# An antibody Fv against a KTSC domain-containing protein

The target was a bacterial KTSC domain-containing protein, or possibly one domain of it. Its binding site combined strands bearing aromatic and aliphatic side chains with an arginine-rich loop.

Target sequence: MKRRPVSSSSLASVGYDEPTSTLEIEFTSGSVYQYFDVPAEVYSDLMSASCLGRFFSRRVRGRYRYLPL

Starting Fv: VH: QVQLQQSGPGLVKPSQTLSLTCGISGDSISRKRVVWNWLRQSPSRGLEWLGRTLYYKGWKNDYAVSMKSRITINPDTSRNQFSLQLNSVTPEDTAVYYCARIVVGSSKDYVDGFDVWGRGTLVTVSS VL: QSVLTQPPSASGTPGQRVTISCSGSSSNIEQTQVNWYQQVPGKPPKLLIYYNDKRPSGVSDRFSGSKSGTSASLAISGLQSEDEADYYCEAWDESLRAYVFGGGTKLTVL

A model of the two together, with the target as the first chain:
Amino acid sequence: MKRRPVSSSSLASVGYDEPTSTLEIEFTSGSVYQYFDVPAEVYSDLMSASCLGRFFSRRVRGRYRYLPL
Amino acid sequence: QVQLQQSGPGLVKPSQTLSLTCGISGDSISRKRVVWNWLRQSPSRGLEWLGRTLYYKGWKNDYAVSMKSRITINPDTSRNQFSLQLNSVTPEDTAVYYCARIVVGSSKDYVDGFDVWGRGTLVTVSS
Amino acid sequence: QSVLTQPPSASGTPGQRVTISCSGSSSNIEQTQVNWYQQVPGKPPKLLIYYNDKRPSGVSDRFSGSKSGTSASLAISGLQSEDEADYYCEAWDESLRAYVFGGGTKLTVL
């Protein structure tokens, strides 16, 4: 999947693959994580959030299975 | 059923290279969302993760920081296996070595831990 | 020594409930999920609990897991003699970029 650059102090880019419900996040540290079983509305809300880092911390981190890449 | 079959010598002399192979049956090394790992266990160090290989935009290898200077893990898609090479061994490298798999994903049948292990290979490093 | 801290031993009598703790940090347990393994002498570890509290197929519901903050716990209810084994916790550590393990807990059934 392809990621889009975002404006955030902690997230560098975000991608989403709807057929597999997979969210992929590159952090400003350079680490990349895949998150599984993420509903499309969570991705849409993340990309529309006023603060992507806060949204990630409150709505994504610890709520979905993941693979550190 | 998925099985991991380990092979390699059980005795290695100091300063030489430890080489082990993990054969995979019932699964494919190239399967997406699967991580192939090497670990070891000794009385003094307990369970230690050594490194992994996975496919993400090409083969990617990650190694424990303590091992990076001496370790190589190689996937071999044609033989459906992956190998461990540990250079410049010392008696502190004496341990039971394991290969193990992690399967990640969206299925409720997936487990996100080391769900399949090889039987282990005792490697003794001794003169 | 080990990145995750477990008591070196635990004991109980048949029928009792025993808990085994696992203490980590903000770089591992707090941000990730905890797995537990059972190891009988002479055999490889066996996945017992994954993703904090989930059991693989074939694992008795006498085994349960939990996580709070930087700590995790394995509970074994209705203790049986075959539960006598070593138990290990495991998590991903983002600072080390590694899977890290506890030192193990030897469970004795009295």

All structures and binding changes described here were computed predictions, not experimental observations. Binder residues carry H: or L: for the heavy or light chain, target residues have no prefix, and numbering is sequential along each chain.

## Around the target's C-terminal strand

The first variant, with valine in place of L:Thr32, was predicted to bind on par with the starting design. Valine packed against Tyr66, which threonine had only grazed, but the added nonpolar contact brought no clear benefit and the substitution was not kept.

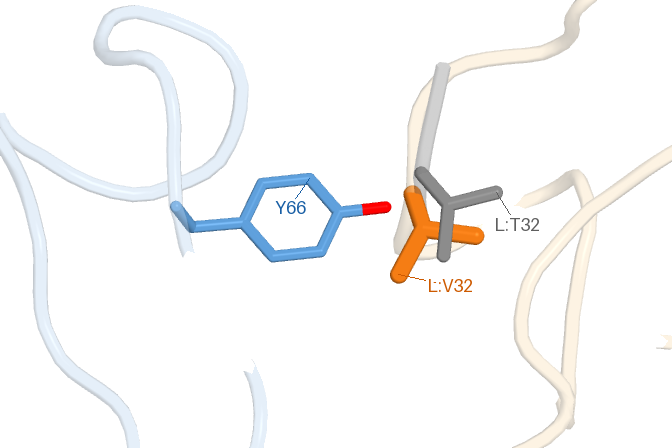
Valine (orange) in place of L:Thr32 (gray), beside target Tyr66 (blue). The close-ups each come from a single predicted structure, whose polar contacts are dashed; the text follows the consensus of the predictions, so the two can differ.

With phenylalanine in place of H:Val35 and glutamine in place of H:Asp112, predicted binding fell far below the starting design's. Phenylalanine gained packing against Leu67 and Pro68, while glutamine exchanged aspartate's salt bridge with Arg65 for a hydrogen bond to the Tyr66 backbone. Losing the charge pair may have been costly, although the bulky ring could also have contributed.

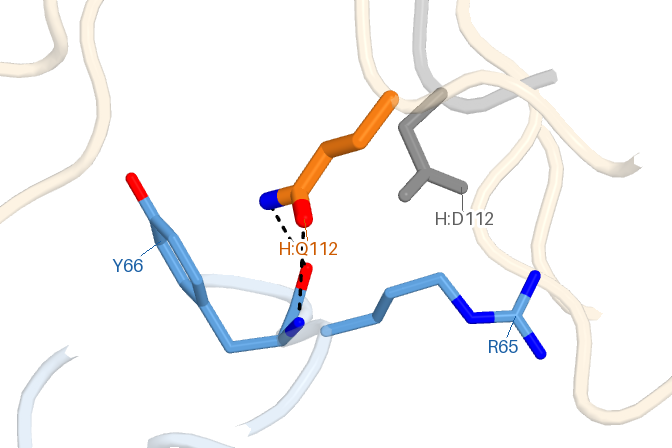
Glutamine in place of H:Asp112, with target Arg65 and Tyr66.

Computed affinity decreased sharply with glutamine in place of H:Arg52 and serine in place of H:Leu54. Arginine had hydrogen-bonded to the Pro68 backbone, and leucine had brushed Leu67 and Leu69. Shorter side chains might not reach these residues, but the variant could not be placed reliably on the target, leaving the explanation uncertain.

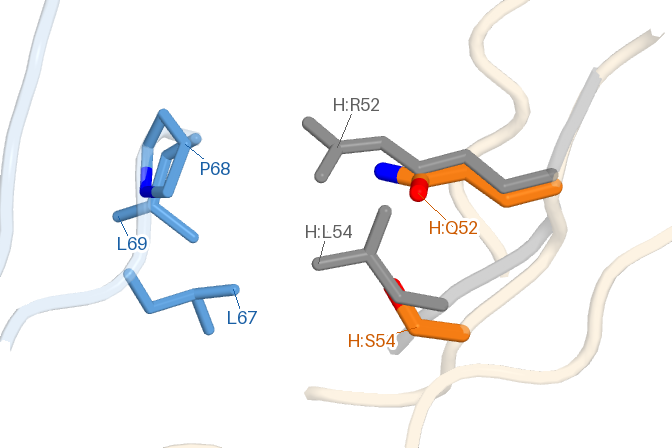
Glutamine in place of H:Arg52 and serine in place of H:Leu54, overlaid on the earlier pose beside target Leu67, Pro68 and Leu69.

## The light chain and the arginine-rich loop

Introduced together, phenylalanines in place of L:Gln33 and L:Arg97 improved predicted binding, and both were carried forward. Where glutamine had packed only against Tyr66, L:Phe33 also covered Gly62 and Tyr64. L:Phe97 traded a hydrogen bond to the Leu69 backbone for packing against Tyr33 and Pro68. Flat rings plausibly suited these aromatic patches, though neither substitution was tested alone.

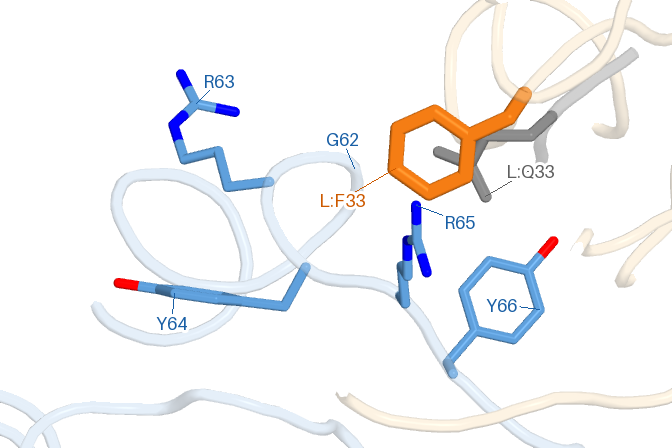
Phenylalanine in place of L:Gln33, with target Gly62 through Tyr66.

The variant with glycine in place of L:Gln31 was predicted to bind more strongly than the best design so far, and succeeded it. Glutamine's contacts with Arg61 gave way to a hydrogen bond between the glycine and Gly62 backbones, while the L:Ser26 backbone engaged Arg61. Removing the side chain may have let the loops fit more closely.

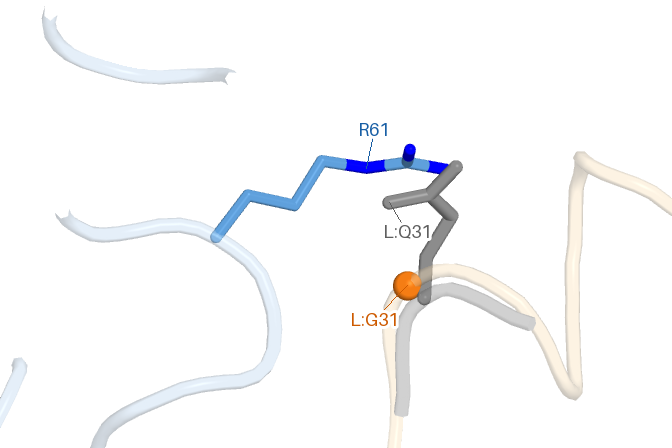
Glycine in place of L:Gln31, with target Arg61.

## The heavy chain and the strand surface

Leucine in place of H:Tyr56, with tryptophan in place of L:Glu30, was computed to be strongly unfavorable. Leucine still met Leu69 but could not form tyrosine's hydrogen bonds to Glu24 and Gln34. The light-chain position only skimmed Arg61 before and after, making tyrosine's removal the likelier cause.

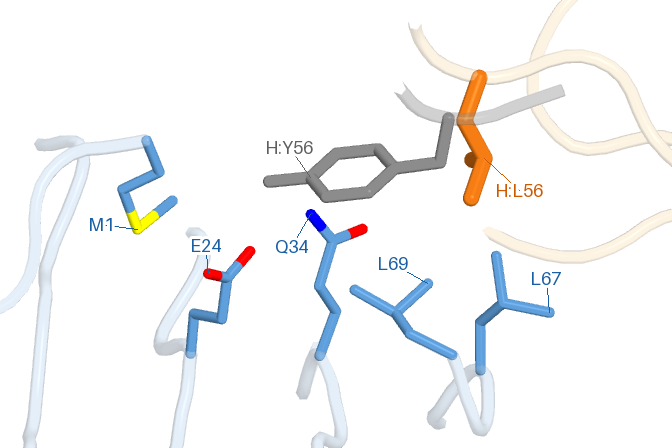
Leucine in place of H:Tyr56, with target Glu24, Gln34 and Leu69.

For asparagine in place of H:Arg33, modelled binding was level with the best design so far, which was retained. The shorter residue lost a hydrogen bond to Thr22 and most of the contact with Phe36, suggesting that neither was essential.

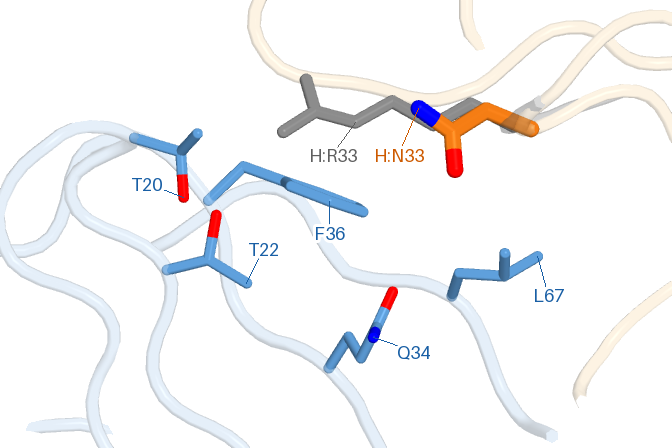
Asparagine in place of H:Arg33, with target Thr22, Gln34 and Phe36.

## CDR-H3 and CDR-L1 around Arg65

Serine in place of H:Gly105, with isoleucine in place of H:Ser107, matched the best design so far in predicted binding, and neither was kept. The backbone hydrogen bond to Arg65 moved from H:Ser107 to H:Ser105, apparently an even exchange.

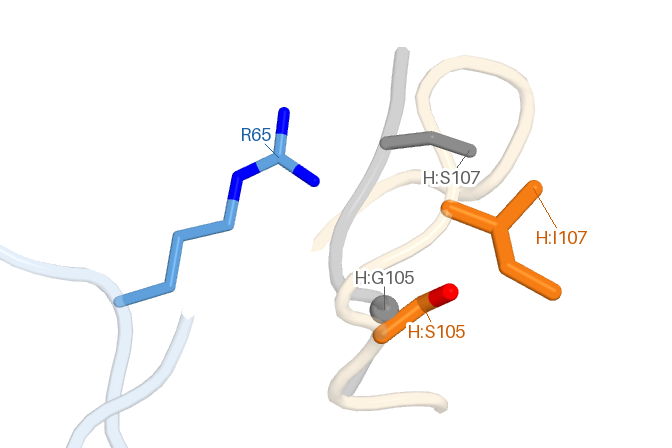
Serine in place of H:Gly105 and isoleucine in place of H:Ser107, with target Arg65.

Computed affinity was about unchanged with proline in place of H:Ser107 and glycine in place of L:Phe33, and the pair was set aside. Proline lost the hydrogen bond to Arg65, and glycine gave up the ring's broad packing. A new salt bridge from L:Glu30 to Arg61 and renewed contacts between L:Tyr51 and Tyr64 may have compensated.

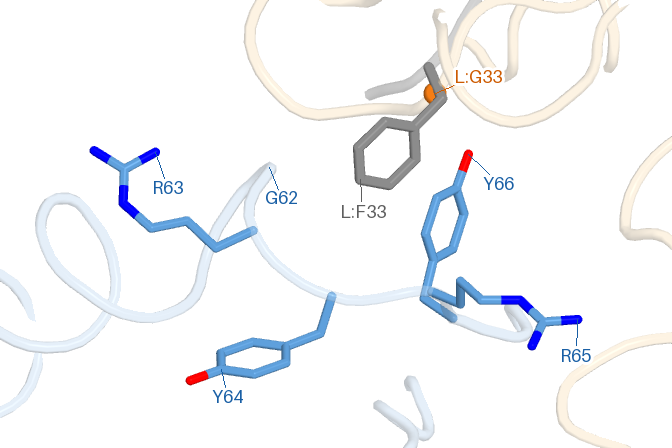
Glycine in place of L:Phe33, with target Gly62 through Tyr66.

## The edges of the site

Together, threonine in place of H:Val34 and glutamate in place of H:Lys57 improved predicted binding, and both were carried forward. Neither valine nor threonine contacted the target consistently. Glutamate, like lysine, hydrogen-bonded to the Met1 backbone, now joined by H:Tyr56. Lysine had lain near Arg3 in the starting design, so charge reversal may have eased repulsion, although the contacts did not establish this.

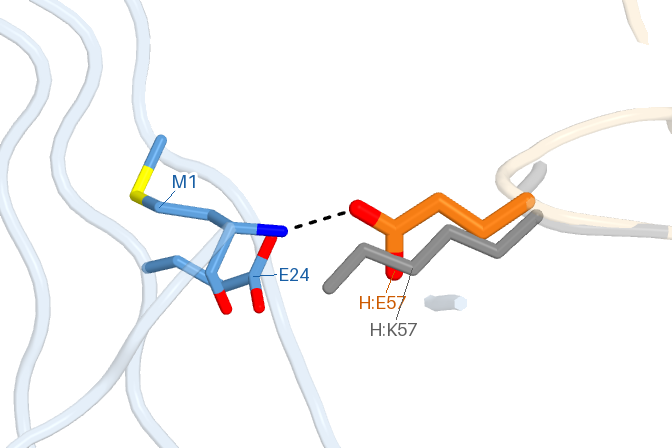
Glutamate in place of H:Lys57, with target Met1 and Glu24.

The variant with proline in place of H:Lys108 and asparagine in place of L:Gly31 was predicted to bind about as strongly as the best design so far, and was not adopted. The heavy-chain position made no lasting contact in either form. Asparagine packed against Arg61 instead of bonding to Gly62, suggesting that glycine's backbone interaction was replaceable.

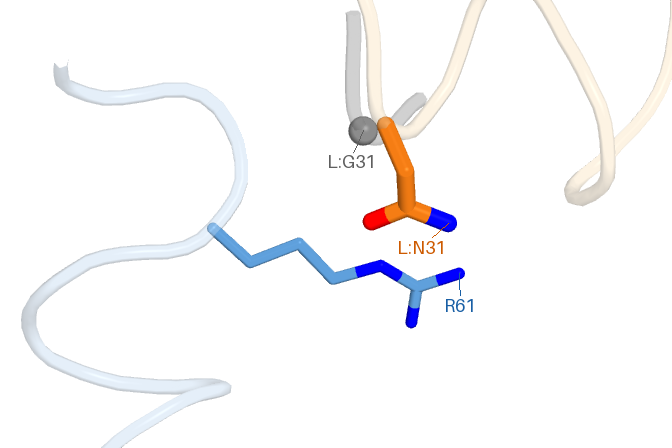
Asparagine in place of L:Gly31, with target Arg61.

Glutamate in place of H:Gly105, with serine in place of L:Tyr51, was computed to be neutral and was not retained. Glutamate kept the backbone hydrogen bond that glycine by then made to Arg65, without adding a salt bridge. Serine lost tyrosine's packing against that arginine, at no evident net cost.

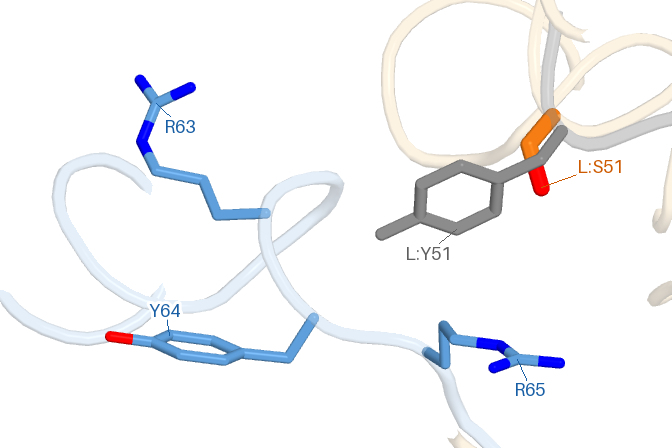
Serine in place of L:Tyr51, with target Arg63, Tyr64 and Arg65.

## The aromatic patches

For glutamine in place of L:Phe33 and leucine in place of L:Trp92, predicted binding was far weaker than that of the best design so far. Glutamine reached only Tyr66. Leucine kept tryptophan's packing partners, Tyr33, Tyr66 and Pro68, but lost its hydrogen bond to Tyr33. Because removing L:Phe33 had been tolerated earlier, tryptophan's loss seemed more important, though it was not isolated.

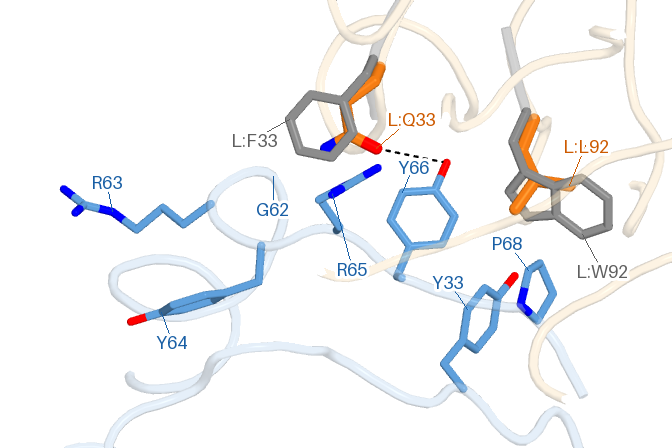
Glutamine in place of L:Phe33 and leucine in place of L:Trp92, with target Tyr33, Tyr66 and Pro68.

With leucines in place of H:Val104 and L:Gly31, modelled binding fell far short of the best design so far. H:Leu104 kept valine's contact with Leu67 but lost Phe36. L:Leu31 rested against Arg61, and the backbone hydrogen bonds to Arg61 and Gly62 disappeared. Similar losses had been tolerated with asparagine, so poor fit at H:Leu104 was a plausible cause.

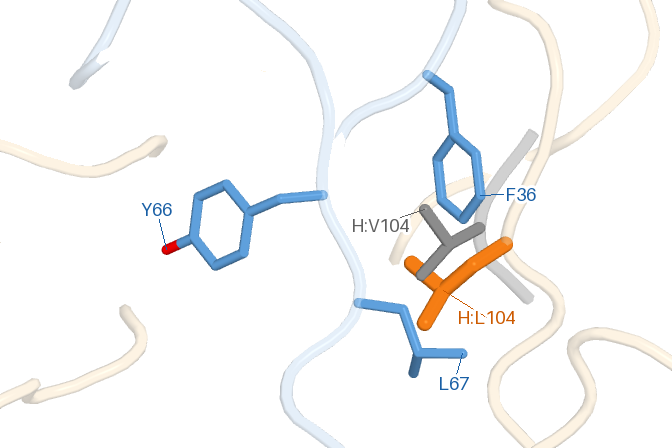
Leucine in place of H:Val104, with target Phe36, Tyr66 and Leu67.

Predicted affinity decreased with phenylalanine in place of H:Arg33 and asparagine in place of L:Phe97. H:Phe33 lay against Phe36 as arginine had, whereas L:Asn97 lost Pro68 and scarcely reached Ser31 and Tyr33. The diminished light-chain packing offered the readier explanation.

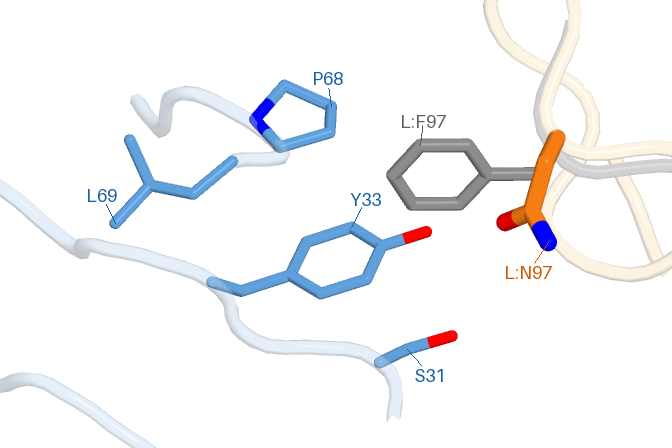
Asparagine in place of L:Phe97, with target Ser31, Tyr33 and Pro68.

## The interface as a whole

The best design overall combined H:Thr34, H:Glu57, L:Gly31, L:Phe33 and L:Phe97. It was predicted to bind far better than the starting Fv, through a confidently modelled interface.

Final design: VH: QVQLQQSGPGLVKPSQTLSLTCGISGDSISRKRTVWNWLRQSPSRGLEWLGRTLYYEGWKNDYAVSMKSRITINPDTSRNQFSLQLNSVTPEDTAVYYCARIVVGSSKDYVDGFDVWGRGTLVTVSS VL: QSVLTQPPSASGTPGQRVTISCSGSSSNIEGTFVNWYQQVPGKPPKLLIYYNDKRPSGVSDRFSGSKSGTSASLAISGLQSEDEADYYCEAWDESLFAYVFGGGTKLTVL

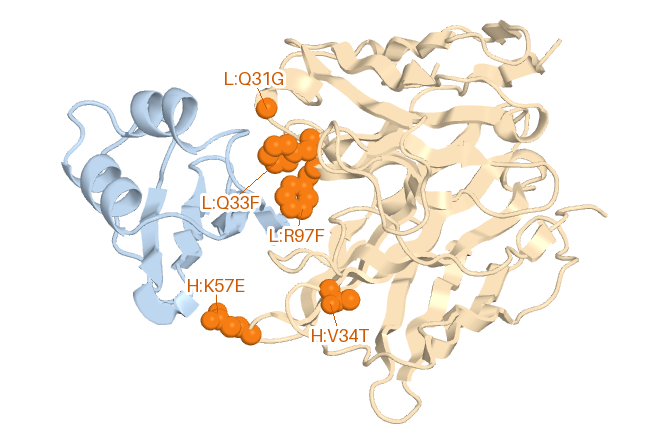
The final complex, with the target pale blue, the binder pale orange and the substituted side chains as orange spheres.

The predictions favored aromatic side chains over Tyr33, Tyr66 and Pro68, supplied by L:Trp92, L:Phe97 and the more dispensable L:Phe33, and preferred glycine to glutamine beside Gly62. On the heavy chain, they favored compact H:Val104 against Phe36 and Leu67, acidic H:Asp112 opposite Arg65, and hydrogen bonds from H:Tyr56 to Glu24 and Gln34 and from H:Arg52 to the Pro68 backbone. An acidic residue near the target's N-terminus may also have helped.

These preferences were inferred mostly from paired substitutions. Within that limit, the predictions argued against shrinking L:Trp92 or L:Phe97, enlarging H:Val104, neutralizing H:Asp112, or replacing H:Arg52 and H:Tyr56 with side chains unable to make their hydrogen bonds.